The awkward thing about this site is that it's greasy in the middle and polar around the edge. A helix and a neighbouring strand put up a patch of aromatic, aliphatic and methionine side chains, while serine, asparagine, aspartate and arginine sit close by. A binder has to bury oily surface there without stranding the polar groups.

The target is the ribosomal processing cysteine protease Prp from a Tissierellia bacterium, possibly just one domain of it. The binder is a nanobody. Every structure and every verdict on binding here is computed: the calls reflect how good the interface is predicted to look, and no experiment backs them.

Target sequence: MIKVVFEQEDDYILAFSSKGHAGLAAEGEDIVCAAVSALLFSVVNTLDHYRAMIDLRMSDKGYLRCEIKEGHRDKEIQAILQVAKVGIDSIVQEYSQYISVVVIDRRIMSC

Starting nanobody: DVQLQASGGGSVQAGGSLRLSCVASQNIFSAAMMGWYRQVPGSQRERVALILLRFTDYAGSVEGRFTISRDNAKNSIYLQMNNLKPEDSAVYYCRAISLGSYWGQGTQVTVSS

The two are predicted to dock like this:
Amino acid sequence: MIKVVFEQEDDYILAFSSKGHAGLAAEGEDIVCAAVSALLFSVVNTLDHYRAMIDLRMSDKGYLRCEIKEGHRDKEIQAILQVAKVGIDSIVQEYSQYISVVVIDRRIMSC
Amino acid sequence: DVQLQASGGGSVQAGGSLRLSCVASQNIFSAAMMGWYRQVPGSQRERVALILLRFTDYAGSVEGRFTISRDNAKNSIYLQMNNLKPEDSAVYYCRAISLGSYWGQGTQVTVSS
């Protein structure tokens, strides 16, 4: 199962992460992994193009974490992050047994 | 079909340097995670380095000695290998991870003591 986490403060997204495997059998049936990767890599690339102050961690085992270190409340940055959120929500609606999404309030986690 | 062409392998004495290159047949590098892997006969391929945008990750055994880089204008990634050791001898493969996973052909690196 893929787990996607969005971290936010006051409805502003400041980080997202993805980990795990969709559990789809056989090559070519792993469309959930392909959809998530295409979406999140495009979002990261677009954030970088807009010169967002990003901190990125990654592995070849299905882990990706993107955090906006500074200025995440900017209008353009939030719009790009909302593409990730809307896209993940859409994938979850069709493939809920292979992917889950959680939204976490960052202020609760800061302790 | 995406093709990856790896080159730059060869023989070198311990302490020496080599630079590997990998060029893609299509312009997919800006949206793909790219990497270098290596394989010693009888073992599984192991990750050496990954790159996505400007961000990199290295296996502990090569950190500080190897540097992965990319040139999007040339659809290429590179692996600069410094202070080579005999245990770095392997077939090196490049990989692109995007909508699918694509492998290049291997290039042999041989480090003699």
């Amino acid at each position: 199962m893929i787990k996607v986490v969005f971290e936010q403060e006051d409805d502003y997204i400041l980080a997202f992460s993805s980990k795990g495997h969709a559990g789809l059998a056989a090559e070519g049936e792993d469309i959930v992994c392909a959809a998530v990767s295409a979406l999140l890599f495009s979002v990261v690339n677009t954030l970088d193009h807009y010169r967002a102050m990003i901190d990125l961690r990654m592995s070849d085992k299905g882990y990706l974490r993107c955090e906006i270190k500074e200025g995440h409340r900017d209008k353009e940055i939030q719009a790009i992050l909302q593409v990730a959120k809307v896209g993940i929500d859409s994938i979850v609606q069709e493939y809920s047994q292979y992917i889950s999404v959680v939204v976490i309030d960052r202020r609760i986690m800061s302790c | 079909d995406v093709q990856l062409q790896a080159s730059g392998g060869g023989s070198v004495q311990a302490g020496g340097s080599l630079r590997l290159s990998c060029v893609a047949s299509q312009n997919i590098f800006s949206a793909a995670m790219m990497g270098w892997y290596r394989q010693v006969p009888g073992s599984q391929r192991e990750r050496v380095a990954l790159i996505l945008l400007r961000f990199t990750d290295y296996a502990g055994s090569v950190e500080g000695r190897f540097t992965i880089s990319r040139d999007n204008a040339k659809n290429s990634i590179y692996l600069q290998m410094n202070n080579l050791k005999p245990e770095d001898s392997a077939v090196y493969y490049c990989r692109a991870i995007s909508l699918g996973s694509y492998w290049g052909q291997g290039t042999q690196v041989t480090v003699s003591s």

Residues are counted straight along each chain shown, not by an antibody numbering scheme. On the target, the oily part includes F41, V44, I54, L56 and M58, with S42, N45, D48, R51 and D60 among the polar neighbours. The starting nanobody is the first baseline, and the model can't place it reliably on the target, so its contacts can't be read.

### Mutant 1: L50Y + F55D

Both mutations are in the binder's CDR2. L50 becomes a larger, partly polar tyrosine, and F55 swaps its aromatic ring for a negative charge. With no reliable placement, neither old residue has contacts to describe.

Note re L50Y + F55D: the pair is predicted to weaken affinity for the target, so the baseline stays. The mutant has no trustworthy placement either. An acid is probably a poor swap for an aromatic near an oily patch, but the two mutations can't be separated.

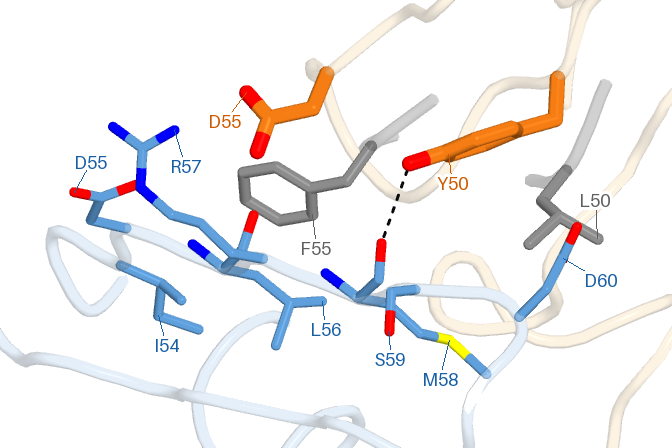
Close-up of L50Y and F55D near target residues I54, L56, M58, S59 and D60, with the old side chains gray, the new ones orange and the target's residues blue. In every panel, a dashed line is a polar contact in that particular model; the text goes by what most predictions agree on, which may be fewer bonds.

### Mutant 2: F55W

This one changes F55 alone, trading one aromatic for a bigger one. The old residue's contacts are still unknown.

Given F55W, the model would expect diminished binding, and the baseline is kept. The placement remains unreliable, so no contact explains the drop.

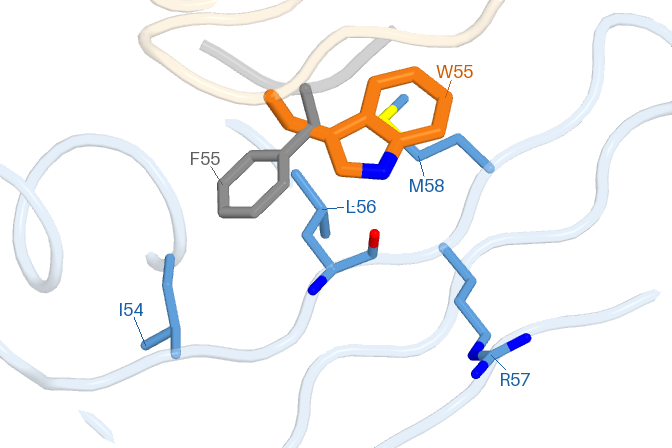
Close-up of F55W with target residues I54, L56, R57 and M58.

### Mutant 3: L52F + F55L

Here two CDR2 positions change: L52 gains an aromatic ring and F55 loses one. Neither has readable contacts beforehand.

The predicted binding call for L52F + F55L against the target is a loss, and the baseline doesn't move. Total greasiness hardly changes, so where the ring sits may matter, but without a dependable placement that's only a guess.

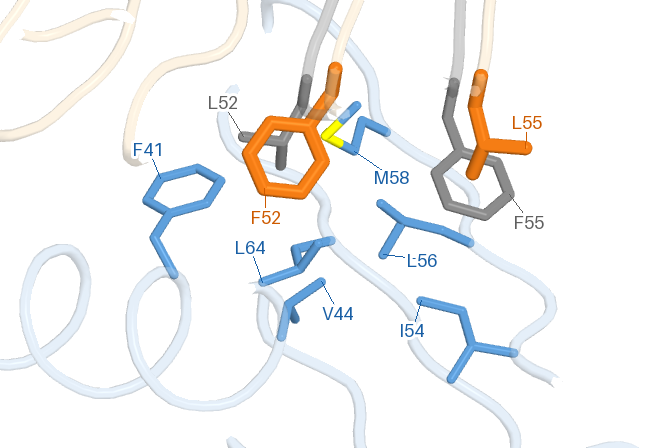
Close-up of L52F and F55L with target residues F41, V44, I54, L56, M58 and L64.

### Mutant 4: A31N + L99A

A31 in CDR1 gains a polar amide, while L99 in CDR3 is cut back to a methyl group. Again, there are no old contacts to read.

For the A31N + L99A mutant, we'd expect binding to be stronger than the baseline's, and it becomes the new baseline. Contacts can now be read: N31 hydrogen-bonds to target S42, and A99 lightly touches target A34. An amide suits a polar neighbour like S42, which may be part of the reason, but the pair shares the credit.

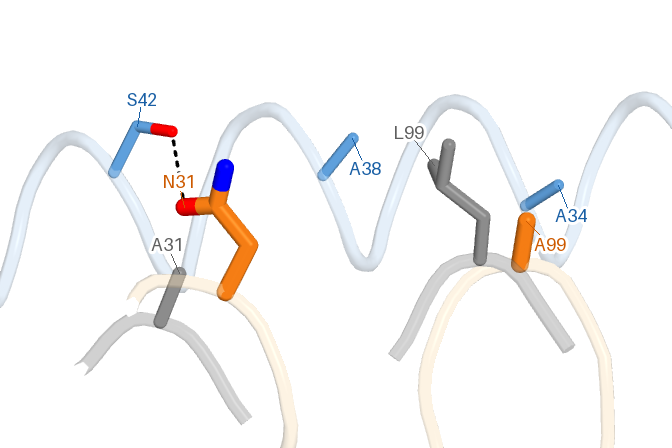
Close-up of A31N and L99A with target residues A34, A38 and S42.

### Mutant 5: L52E + F55N

In the new baseline, L52 packs against target F41 and M58, and F55 packs against D48, I54 and L56. This mutant makes both positions polar, one of them charged.

The L52E + F55N mutant's affinity probably sinks far below the baseline, which is retained. The reliable placement disappears as well. Both old side chains sit on oily target residues, so polar replacements likely pay a cost there, though the shares can't be divided.

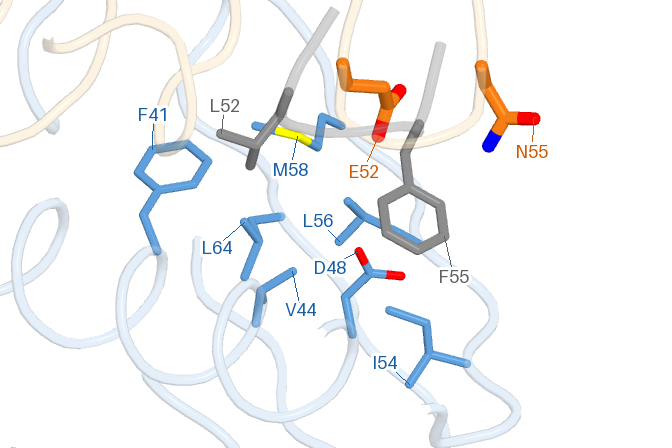
Close-up of L52E and F55N with target residues F41, V44, D48, I54, L56, M58 and L64.

### Mutant 6: F55W

The same swap as in mutant 2 now meets a baseline with a readable interface, where F55 packs on target D48, I54 and L56.

In silico, F55W should leave affinity for the target about where it was, and the baseline is unchanged. W55 packs on the same three residues. Another large aromatic seems to do the same job.

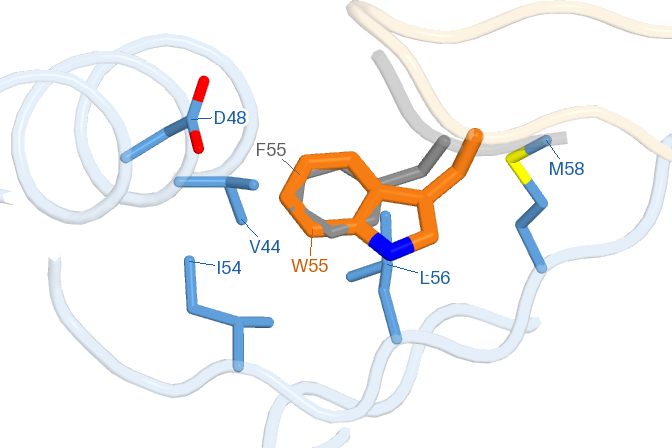
Close-up of F55W with target residues V44, D48, I54, L56 and M58.

### Mutant 7: S98A

S98 in CDR3 only grazes target S37. The mutation removes its hydroxyl.

Note re S98A: it's predicted to leave affinity for the target roughly as is, so the baseline stands. A98 has no lasting contact with the target. The serine was contributing little, so there was probably little to lose.

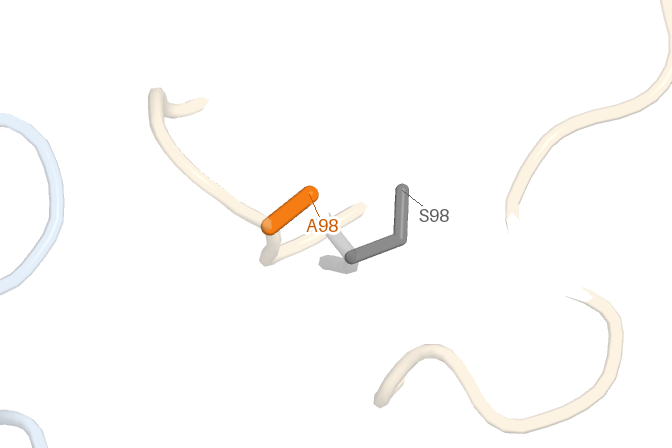
Close-up of S98A, with no target residue close enough to be drawn.

### Mutant 8: L52D + F55I

L52 still packs on target F41 and M58, and F55 on D48, I54 and L56. This time L52 becomes an acid, while F55 stays hydrophobic but loses its ring.

Given L52D + F55I, the model would expect much diminished binding, and the baseline remains. The reliable placement is gone again. A negative charge in place of L52 is a plausible culprit, since F55I keeps an oily side chain, but the pair doesn't prove it.

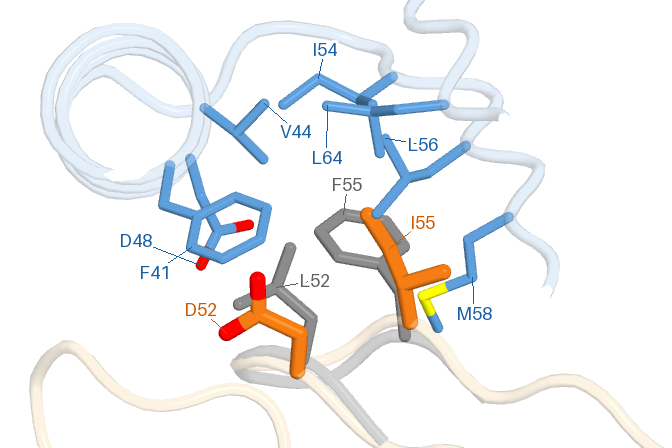
Close-up of L52D and F55I, the mutant laid onto the earlier design's pose, with target residues F41, V44, D48, I54, L56, M58 and L64.

### Mutant 9: S98F

Back to S98 and its faint touch on target S37, this time with a large aromatic going in.

The predicted binding call for S98F against the target is a large gain, and this mutant is the new baseline. F98 packs on target A38 and F41, and A99 now packs properly on A34. N31 gives up its bond to S42, packing on N45 and hydrogen-bonding to it through its own backbone. The likely driver is the added aromatic surface against oily neighbours.

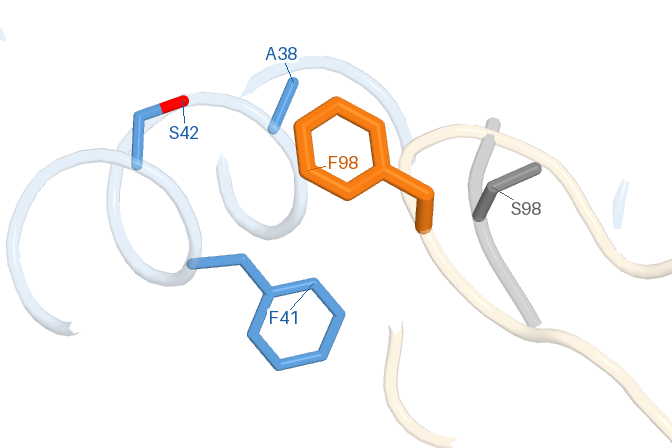
Close-up of S98F with target residues A38, F41 and S42.

### Mutant 10: N31L + A99L

N31 packs on target N45 and bonds to it through its backbone, while A99 packs on A34. Both become leucine.

For the N31L + A99L mutant, we'd expect binding to be far weaker than the baseline's, which carries on. L31 only brushes F41, S42 and N45, and L99 still packs on A34. Elsewhere, L52 loses L56 and L53 loses D48. Leucine can't offer N45 a polar side chain, which may hurt, but the two mutations are tangled together.

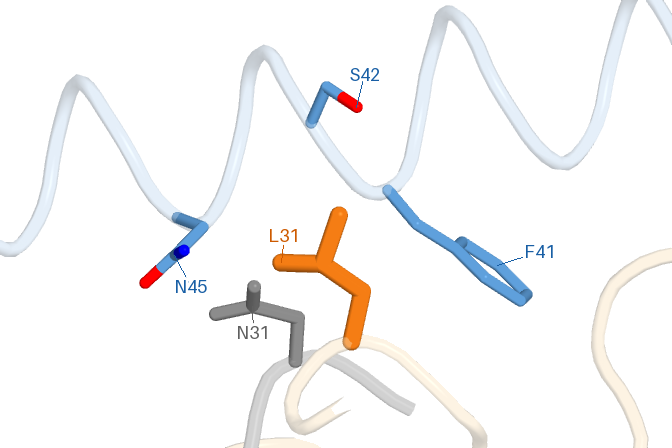
Close-up of N31L with target residues F41, S42 and N45.

### Mutant 11: F55Y + A99L

F55 packs on target I54, D55 and L56, and A99 on A34. The mutations add a hydroxyl to the ring and bulk to CDR3.

The F55Y + A99L mutant's affinity probably drops far below the baseline, so nothing is carried forward. On paper the local contacts look fine: Y55 hydrogen-bonds to D48 and packs on I54 and L56, and L99 packs on A34 and A38. But N31's backbone bond to N45 is lost. The extra bulk at 99 may disturb the fit, though the contacts don't settle it.

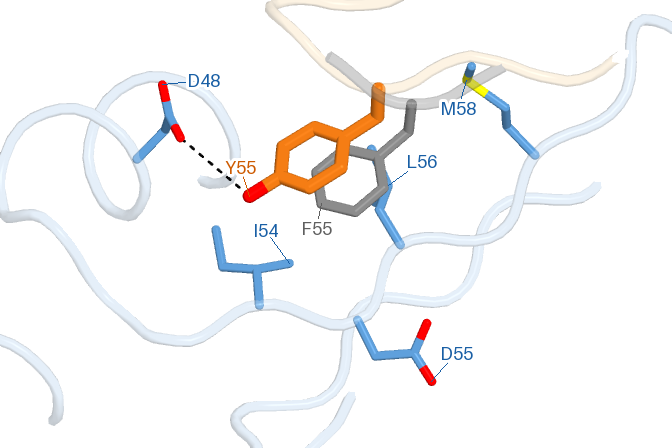
Close-up of F55Y with target residues D48, I54, D55, L56 and M58.

### Mutant 12: N31V + T56A

N31 has its packing and backbone bond to target N45, while T56 in CDR2 lightly touches M58. Both mutations remove polar groups.

In silico, N31V + T56A should sharply lower affinity for the target, and the baseline holds. V31 merely brushes F41, while A56 touches M58 as lightly as T56 did. L53 also loses D48. The missing N45 contacts look like the likelier problem, but T56A isn't cleared by this pair.

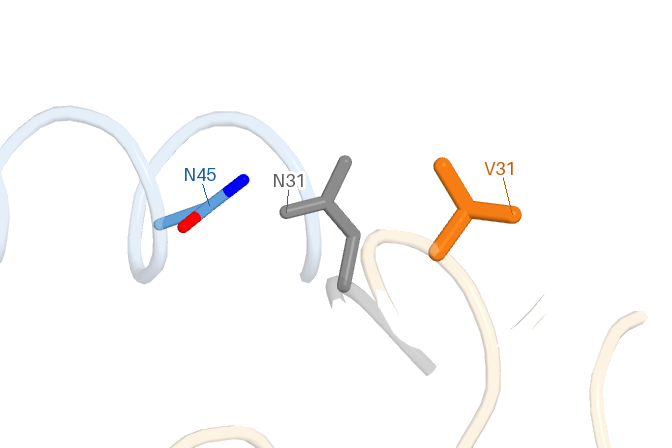
Close-up of N31V with target residue N45.

### Mutant 13: L53A

L53 in CDR2 packs on target V44 and D48. The mutation trims it to a methyl group.

Note re L53A: it's predicted to improve affinity for the target, and it becomes the new baseline. A53 packs on N45 and D48. Nearby, L52 picks up V44, while R54 and F55 both pick up D48. A smaller side chain probably leaves its neighbours more room.

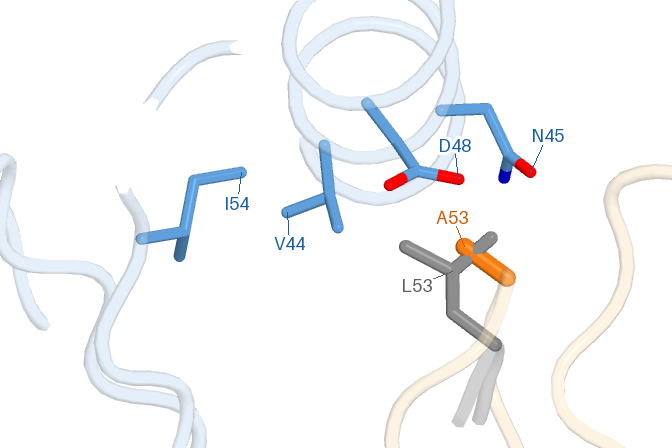
Close-up of L53A with target residues V44, N45, D48 and I54.

### Mutant 14: L52V

L52 now packs on target F41, V44, L56 and M58. Valine is still hydrophobic, just smaller.

Given L52V, the model would expect diminished binding, so the baseline stays put. V52 keeps F41, L56 and M58 but loses V44. The likely reason is simply less side chain to fill the space.

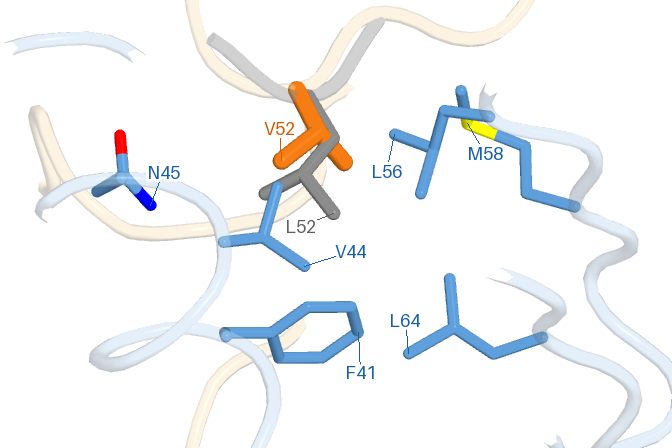
Close-up of L52V with target residues F41, V44, N45, L56, M58 and L64.

### Mutant 15: L50K

L50 packs on target M58, S59 and D60. Lysine adds length and a positive charge.

The predicted binding call for L50K against the target is essentially no change, and the baseline is kept. K50 packs on M58 and hydrogen-bonds to the backbone of S59, and binder R47 gains packing on S59. In exchange, binder Y37 loses its hydrogen bond and packing with D60. That reads as a roughly even trade.

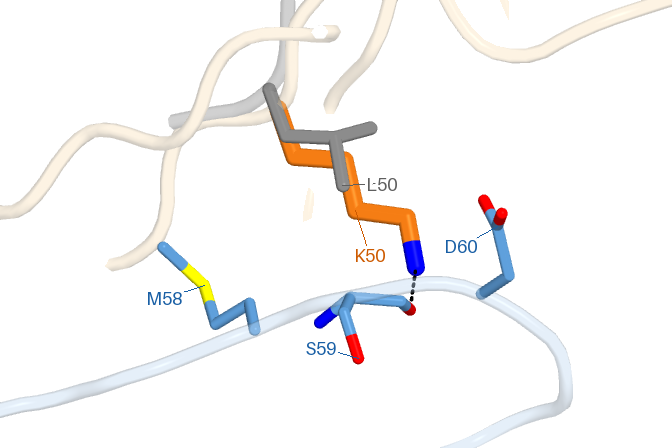
Close-up of L50K with target residues M58, S59 and D60.

### Mutant 16: L52F

L52, still packed on target F41, V44, L56 and M58, goes to a larger aromatic, this time with F55 left alone.

For the L52F mutant, we'd expect binding to be weaker than the baseline's, which remains in place. F52 keeps all four contacts and adds N45, and binder R54 gains a hydrogen bond to the backbone of target A52. F55, however, loses D48. The contact changes don't clearly explain the drop; the ring may just be too big here.

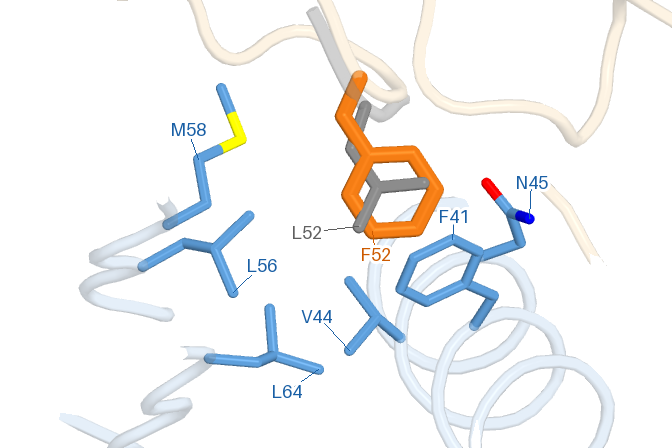
Close-up of L52F with target residues F41, V44, N45, L56, M58 and L64.

### Mutant 17: R54S + F98I

R54 in CDR2 packs on target D48 and forms a salt bridge with it, despite having the like-charged R51 close by. F98 packs on A38 and F41. The mutations remove the charge and the ring.

The R54S + F98I mutant's affinity probably falls far below the baseline, which is unchanged. S54 still hydrogen-bonds to D48 through both backbone and side chain, but I98 only grazes S37 and F41. Losing a salt bridge and aromatic packing together plausibly hurts, in unknown proportions.

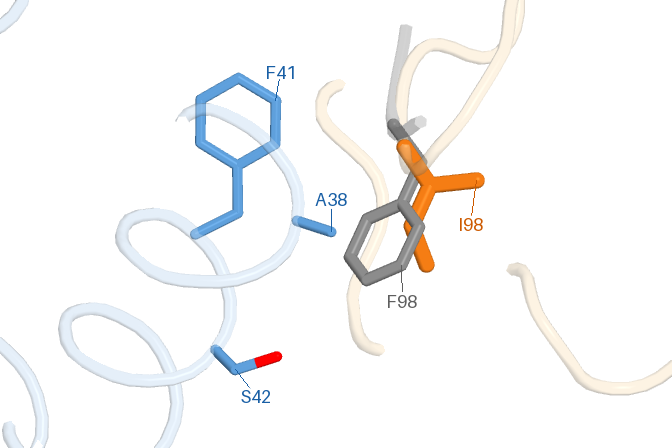
Close-up of F98I with target residues A38, F41 and S42.

### Mutant 18: N31L

N31 packs on target N45 and bonds to it through its backbone. Here the leucine swap comes without a partner mutation.

In silico, N31L should lower affinity for the target, and the baseline survives. L31 lightly touches F41, S42 and N45, while F98 gains a backbone hydrogen bond to S37 that evidently doesn't compensate. A greasy side chain is probably a poor match for this polar spot.

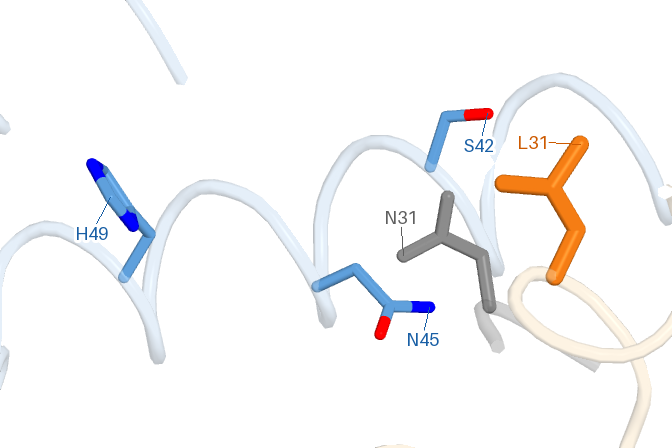
Close-up of N31L with target residues S42, N45 and H49.

### Where this ends up

The overall best is the L53A mutant, which carries A31N, L99A, S98F and L53A relative to the start. Its predicted binding is far better than the starting nanobody's, and the model places it with confidence.

Final nanobody: DVQLQASGGGSVQAGGSLRLSCVASQNIFSNAMMGWYRQVPGSQRERVALILARFTDYAGSVEGRFTISRDNAKNSIYLQMNNLKPEDSAVYYCRAIFAGSYWGQGTQVTVSS

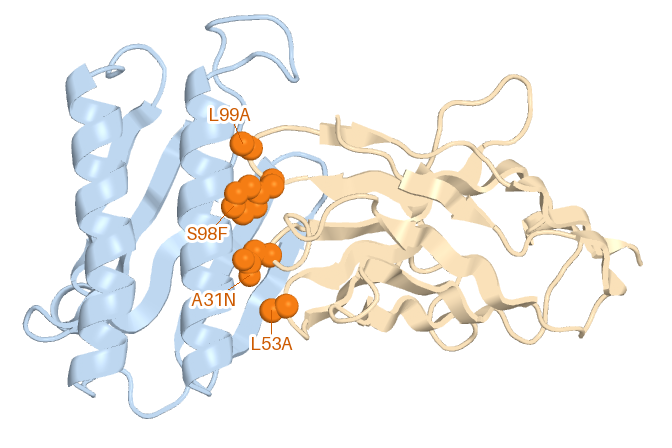
The whole final complex, with the target pale blue, the binder pale orange and the side chains that differ from the start shown as orange spheres.

### What this target wants from a binder

The predictions favor a hydrophobic core with polar contacts around it. Binder position 52 wants a leucine: valine and phenylalanine each look worse on their own, and acids look much worse, though only in pairs. Position 98 favors phenylalanine over A38 and F41, while serine and alanine do little there. Isoleucine looks poor too, but was only seen alongside R54S. Position 55 suits a large aromatic against I54 and L56. Tryptophan matches phenylalanine once the binder is well placed; the other replacements all came with partners, so their verdicts are softer.

Around that core, asparagine at 31 is favored beside N45, and leucine there is predicted to cost affinity even alone. Small is better than leucine at 53. Alanine at 99 packs on A34, and both pairs that put leucine there fared badly, though neither isolates it. Position 50 tolerates leucine or lysine. R54 pairs with D48 and Y37 with D60, so both look worth keeping, but neither was tested by itself.

What to avoid, on these predictions, is charge at 52, a greasy side chain at 31, and judging a mutation by its contact list alone: L52F gains contacts and is still expected to bind less well.